Side-chain edits at a nanobody interface with an acyl-CoA N-acyltransferase

The starting design was a 118-residue nanobody that sat against an acyl-CoA N-acyltransferase from Desulfoluna (possibly one domain of it), mainly through CDR1 and CDR3. All structures and outcomes here were computed, and none was checked by experiment. Residues are numbered sequentially along each chain, without an antibody scheme.

Target: MAEMTIREARVQDADTLADMIRLSHRDVAERFDLTKENCPKHPSFCLDSWVQADFQRGVRYFFLDTDGSPSGCMALERASDQEMYVERLSVLPHRRRCGAGIRLVAHALGEAANLGVDTLGIGIISEFSELKAWYRSLGFETESVKHFDHLPFEVCFMKRWVPVTV

Starting design: QVQLVESGGGLVQPGGSLRLSCAASGFYLRNYDMNWYRQVPGQGLEWVTSIDTQGNTKYADSVKGRFTVSRDNPKSTVSLQMNSLKPEDTGVYYCMAKAVRIYAPPHWGQGTQVTVSS

Modelled complex:
Amino acid sequence: MAEMTIREARVQDADTLADMIRLSHRDVAERFDLTKENCPKHPSFCLDSWVQADFQRGVRYFFLDTDGSPSGCMALERASDQEMYVERLSVLPHRRRCGAGIRLVAHALGEAANLGVDTLGIGIISEFSELKAWYRSLGFETESVKHFDHLPFEVCFMKRWVPVTV
Amino acid sequence: QVQLVESGGGLVQPGGSLRLSCAASGFYLRNYDMNWYRQVPGQGLEWVTSIDTQGNTKYADSVKGRFTVSRDNPKSTVSLQMNSLKPEDTGVYYCMAKAVRIYAPPHWGQGTQVTVSS
Repeated sequence: MAEMTIREARVQDADTLADMIRLSHRDVAERFDLTKENCPKHPSFCLDSWVQADFQRGVRYFFLDTDGSPSGCMALERASDQEMYVERLSVLPHRRRCGAGIRLVAHALGEAANLGVDTLGIGIISEFSELKAWYRSLGFETESVKHFDHLPFEVCFMKRWVPVTV
Repeated sequence: QVQLVESGGGLVQPGGSLRLSCAASGFYLRNYDMNWYRQVPGQGLEWVTSIDTQGNTKYADSVKGRFTVSRDNPKSTVSLQMNSLKPEDTGVYYCMAKAVRIYAPPHWGQGTQVTVSS
């Protein structure tokens, strides 16, 4: 059995996080024809400087380690008193389909509950039907679908309620 | 509800100064790159200045050395100090918030009028 553990990343891990995010999102960029020209902020183009800036503004990053090696990561951003977002959810291609993403989302829900926020949210490419179905299986529901002039696709916003522990 | 509200505009003589303020509510300012744009009569919308989440600033050439942007994340405000104002600085000034996270809409304020005239 693969052993999976989660640990909080530090700013010194920015290069490793950026490499993992780029690798994990490259196939999405290819599938949807995303380039630095039409979608310069897509995770497949992530730089270590983006991760460093995220740490500076208080975003928290987490690694998922499989058998002692980093195999996935995510960022948690508190957007308001009530809302937290999972950003840049990443699982290395050779480590997919082993429950890594489920474990990361479960950790995100635990962190959200500890902070007392109401909802955990995500945004995805609306035409990415497989990913949408995956998030739905984890209890997320579509909140809205929106067009943005600066993106070459529609965005599907999904959220789920955070369990109250009190 | 997310909101940006600009204030501090008015009529000023050439060479004068104004300080614009942009008050944000409904979101954490620390998660946004903040921008000032202006709509100059007879022209489209023009970028004026930006201040990113790390506090780094950029200025349009037409305002460098005269304008200073700043942010106060705990107070949820962005300020634009405008010195040595010229008639060509006349316009409606808009505050705009661009989220660092890719899947978020930009937020725009309603604008405040700045008129530089004798």

In CDR1, Y28, R30 and N31 met a polar surface around target R57 and E77 to D81, while CDR2 touched the helix carrying R57. In CDR3, R101 paired with target E77, and Y103 lay in a hydrophobic patch. Each mutant was made from, and compared with, the best design so far, called the incumbent.

The first mutant combined Y103I and P105F. Y103 had rested on target G123, L151, F153, V155 and F157, and P105 on F148. Computed binding fell sharply, and the binder could not be placed reliably. A short, branched isoleucine may have fitted the patch poorly, though the bulk added at 105 could also have been responsible.

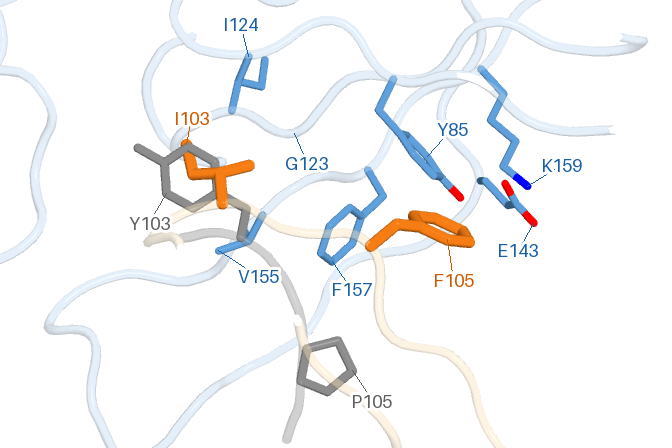
Y103I and P105F near target Y85, G123, V155 and F157, with old side chains gray, new ones orange and target residues blue. Here and below, any dashes link polar atoms that lie close in one sampled model; the text goes by what most predictions agree on, which may be fewer bonds.

Y103I was next paired with V100R, which replaced a valine lying against target R57. Again computed binding dropped steeply, leaving the pose uncertain. Besides the loss of the ring at 103, placing one arginine beside another may have caused repulsion.

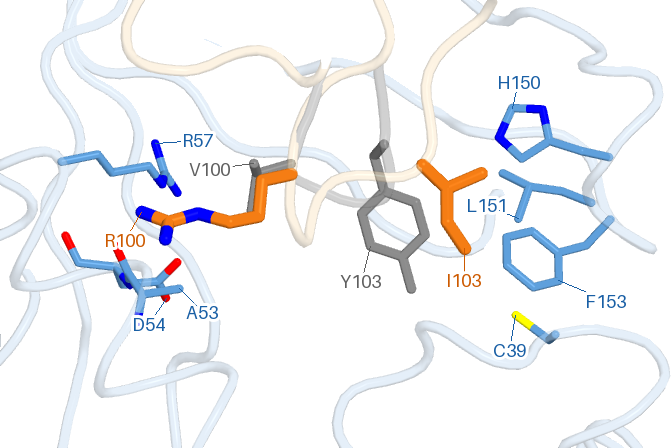
Y103I and V100R, overlaid on the incumbent's pose, near target R57, L151 and F153.

Y28T and N31D altered CDR1. Y28 had lain along target R78 to S80 and hydrogen-bonded to D81, while N31 bonded to R57 and the R78 backbone and touched E77. The pair brought a large fall in computed binding, with no dependable pose. Threonine probably covered too little surface, and aspartate would put a negative charge beside E77 while removing a hydrogen-bond donor.

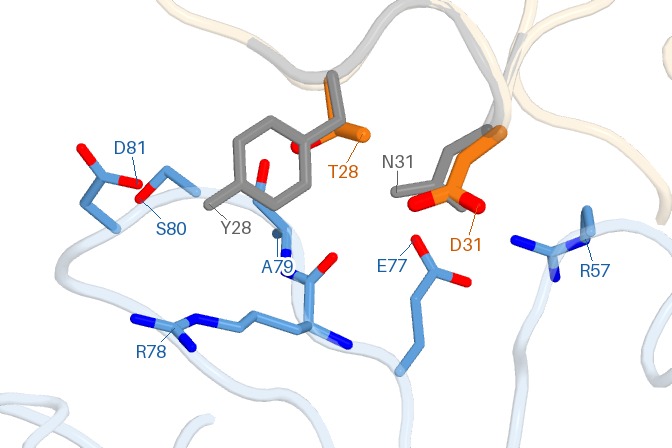
Y28T and N31D, overlaid on the incumbent's pose, near target R57 and E77 to D81.

R30G removed a side chain at a position bonded to the target R57 backbone, and Y103W enlarged the ring in the hydrophobic patch. Computed binding went far down, and no trustworthy arrangement emerged. Glycine may have loosened CDR1, or tryptophan may have crowded the patch.

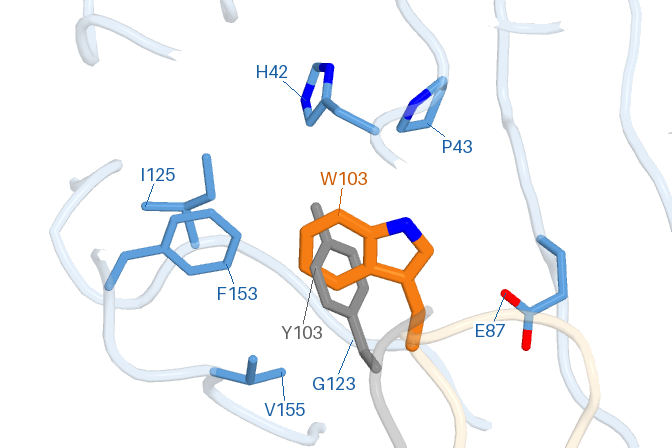
Y103W near target H42, G123, I125, F153 and V155.

F27N came with P105V. F27 had only grazed target A79, and P105 had rested on F148. Computed binding went up, and this mutant became the incumbent. N27 made no lasting contact, whereas V105 touched both K146 and F148. Elsewhere, Y28 settled against target D81, Q54 lost its packing on target Q56, and I102 left target L151. Valine's wider contact may have helped, but so might a change in CDR1 shape.

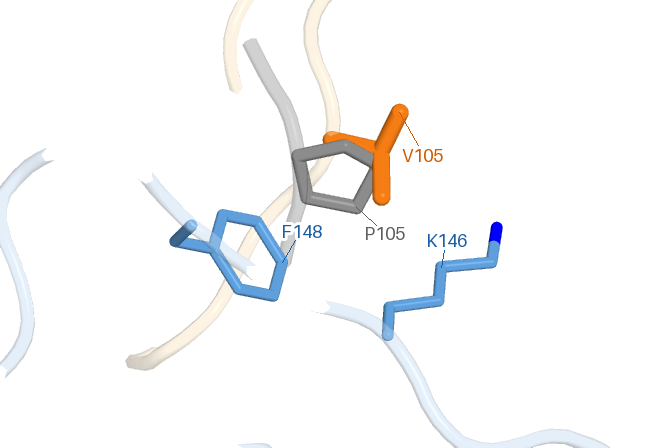
P105V beside target K146 and F148.

On this background, R30L and Y103L put leucines in place of the arginine bonded to and lying against target R57 and the tyrosine in the patch. A steep decline in computed binding followed, and the pose was unresolved. Leucine has neither arginine's polar tip nor tyrosine's flat ring, and either loss could have mattered.

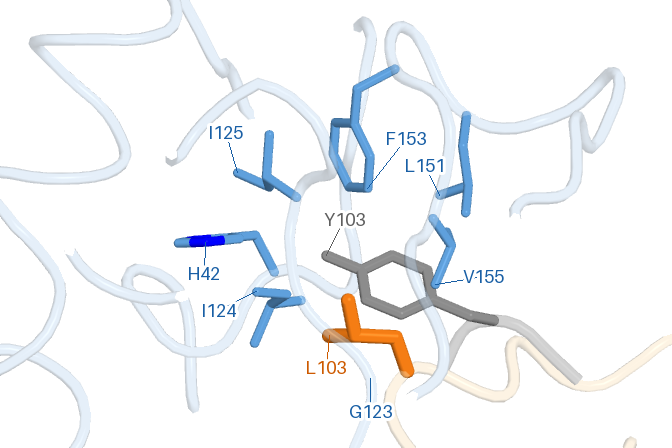
Y103L near target G123, I125, L151, F153 and V155.

N31D returned alongside Y103V, changing both the amide bonded to target R57 and R78 and the ring against F153 and its neighbours. Computed binding was much lower, without a credible pose. An acid near E77 was again suspect, as was a branched side chain at 103.

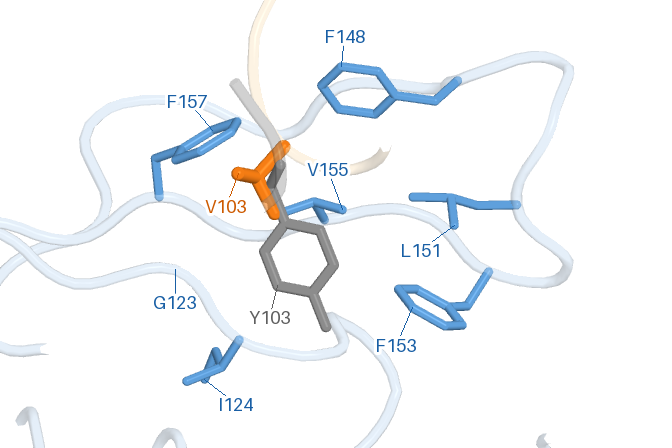
Y103V, overlaid on the incumbent's pose, near target G123, L151, F153, V155 and F157.

Y28M and N31Y replaced the ring along target R78 to D81, now hydrogen-bonded to both ends of that stretch, and the amide between R57 and E77. These edits sent computed binding far down and left the placement in doubt. Methionine offers no flat face, and tyrosine may have been too bulky for the polar site at 31.

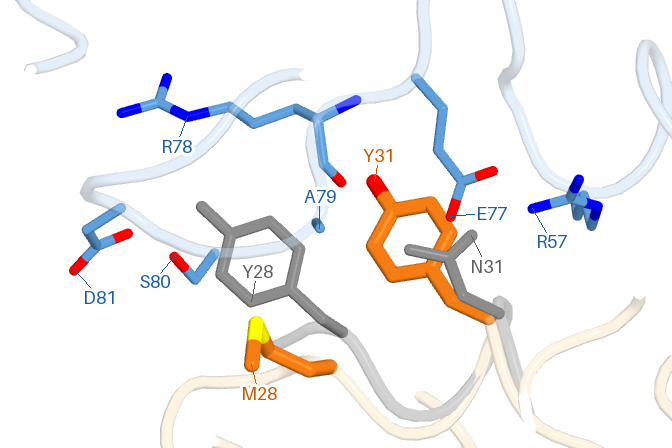
Y28M and N31Y, overlaid on the incumbent's pose, near target R57 and E77 to D81.

Y28F and N31Q changed the same residues, removing the hydroxyl from the ring along target R78 to D81 and lengthening the amide bonded to R57 and R78. Computed binding rose, and both edits joined N27 and V105 in the new incumbent. F28 kept the packing without the hydrogen bonds, while Q31 kept asparagine's contacts and also bonded to the R57 backbone. Binder Q1 gained a backbone hydrogen bond to target E83, Y32 bonded to the target A79 backbone, and I102 reached target H42, although V105 left F148. The longer amide plausibly suited the site, but neither edit was tested alone.

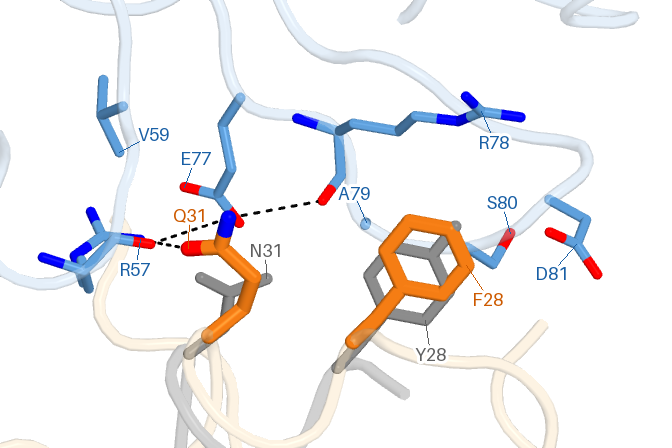
Y28F and N31Q near target R57, V59 and E77 to D81.

F28K replaced the ring along target R78 to D81, and R101Y replaced the arginine that formed a salt bridge with E77 and lay against Y85 and E87. Computed binding dropped heavily, with no reliable pose. Tyrosine cannot balance the charge of those glutamates, and flexible lysine was probably a poor stand-in for a ring.

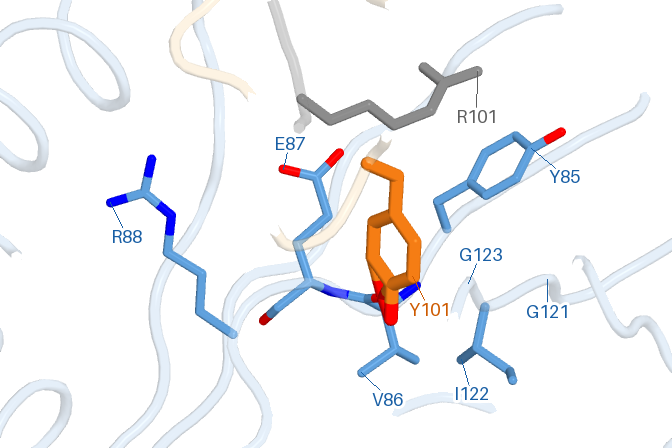
R101Y near target Y85, E87, R88 and G123.

F28Y restored the hydroxyl beside target R78 and D81, while Y103A cut the ring in the patch back to a methyl group. Computed binding went down, though less drastically than in the earlier losses, and a pose persisted. Y28 regained hydrogen bonds to R78 and D81. A103 touched F148, V155 and F157 but lost G123, L151 and F153. R101 added a salt bridge to target E87 and the I102 backbone bonded to target H150, while Q31 lost its bond to R78 and I102 left H42. CDR3 apparently resettled around the small residue, so the ring was not essential for docking, although reduced packing may explain the decline.

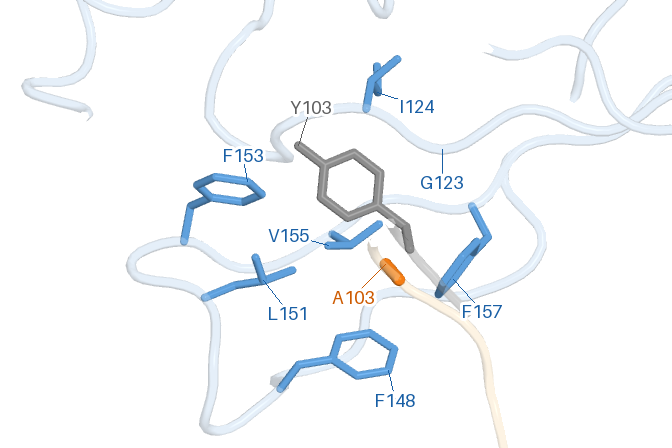
Y103A near target G123, F148, L151, F153, V155 and F157.

K98I and R101V exchanged two basic residues for hydrophobic ones. K98 by then scarcely reached target H150, whereas R101 was paired with E77. The loss in computed binding was large, and the binder had no well-defined position. Removal of the salt bridge seemed the likelier cause, given how little K98 touched.

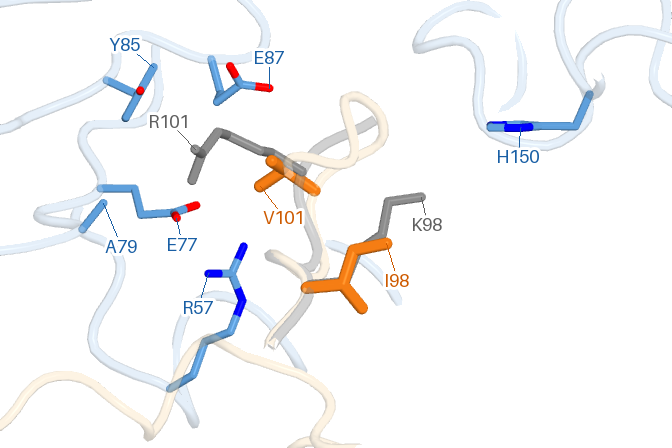
R101V and K98I, overlaid on the incumbent's pose, near target E77, Y85, E87 and H150.

Q31E turned the amide bonded to target R57 and R78 into an acid, and Y103S replaced the ring in the patch with a small polar group. Computed binding sank a long way, and the pose became uncertain. Glutamate cannot donate hydrogen bonds to backbone carbonyls and may have repelled E77, while serine offered little to hydrophobic neighbours.

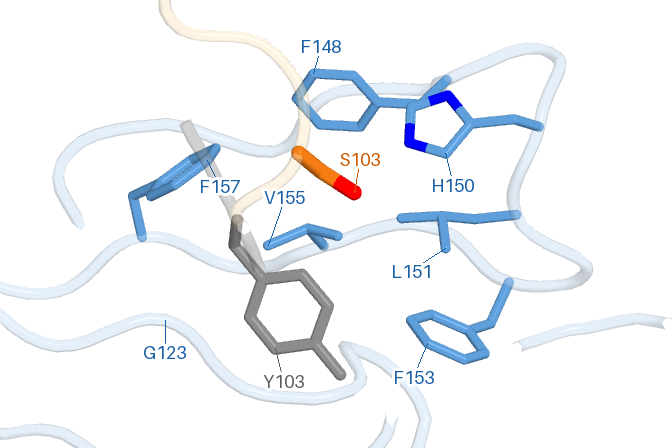
Y103S, overlaid on the incumbent's pose, near target G123, L151, F153, V155 and F157.

Q31W and R101I changed the two residues that met target E77, one by packing and the other by charge. Together they drove computed binding sharply down, with no convincing pose. Hydrophobic groups at both positions would probably leave this polar surface short of partners.

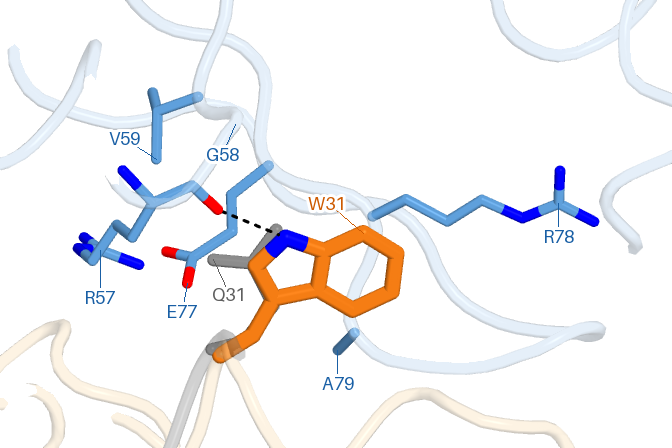
Q31W near target R57, V59, E77 and R78.

Y32A removed the tyrosine bonded to the target A79 backbone, and R101H replaced the arginine paired with E77. Here too computed binding fell greatly and the placement was unreliable. Histidine is shorter and mostly uncharged, so the salt bridge may have gone along with the bond to A79.

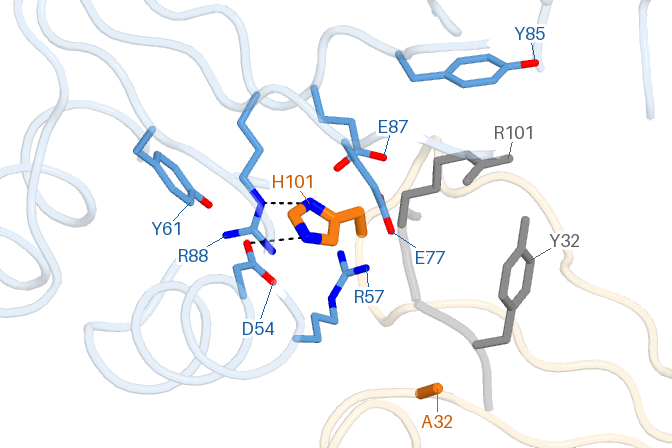
R101H and Y32A near target R57, E77, Y85 and E87.

G26S altered a glycine that only brushed target D81, and Y103F removed the hydroxyl from the ring in the patch. Computed binding went down by a wide margin. Yet F103 kept all of tyrosine's packing partners and added I124, and S26 made no persistent contact. The contacts did not explain this result; the hydroxyl or glycine's backbone freedom may have mattered.

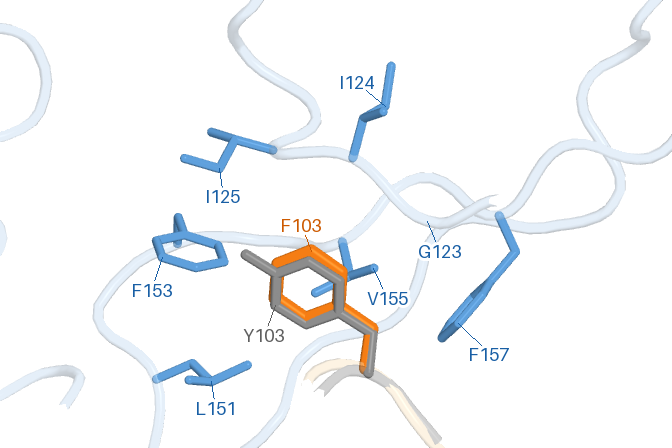
Y103F near target G123, I124, L151, F153, V155 and F157.

The best design overall therefore carried F27N, Y28F, N31Q and P105V. Its computed binding was far above that of the start, and its interface was predicted with confidence.

Final design: QVQLVESGGGLVQPGGSLRLSCAASGNFLRQYDMNWYRQVPGQGLEWVTSIDTQGNTKYADSVKGRFTVSRDNPKSTVSLQMNSLKPEDTGVYYCMAKAVRIYAVPHWGQGTQVTVSS

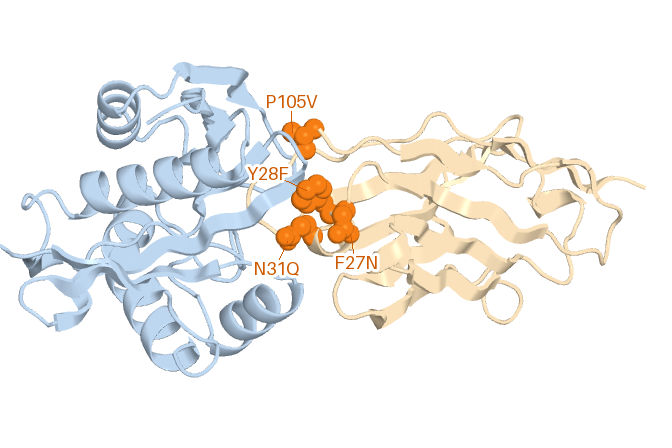
The final complex, with the target pale blue, the binder pale orange and side chains that differ from the start as orange spheres.

Because every edit was paired with another, the preferences at single positions remain inferences. In CDR1, the predictions favored an aromatic ring at 28 along target R78 to D81 and a neutral amide at 31 between R57 and E77, best as phenylalanine with glutamine, supported by R30 and Y32 bonding to the target backbone. In CDR3, they favored arginine at 101 against target E77, Y85 and E87, and tyrosine at 103 in the patch of G123, L151, F153, V155 and F157. Compact hydrophobic residues completed the interface, with V100 on target R57, I102 on K41 and H42, and V105 on K146 and F157. The predictions disfavored mutants with a non-aromatic residue at 28, an acid or bulky ring at 31, or any of the replacements tried for R101 or Y103.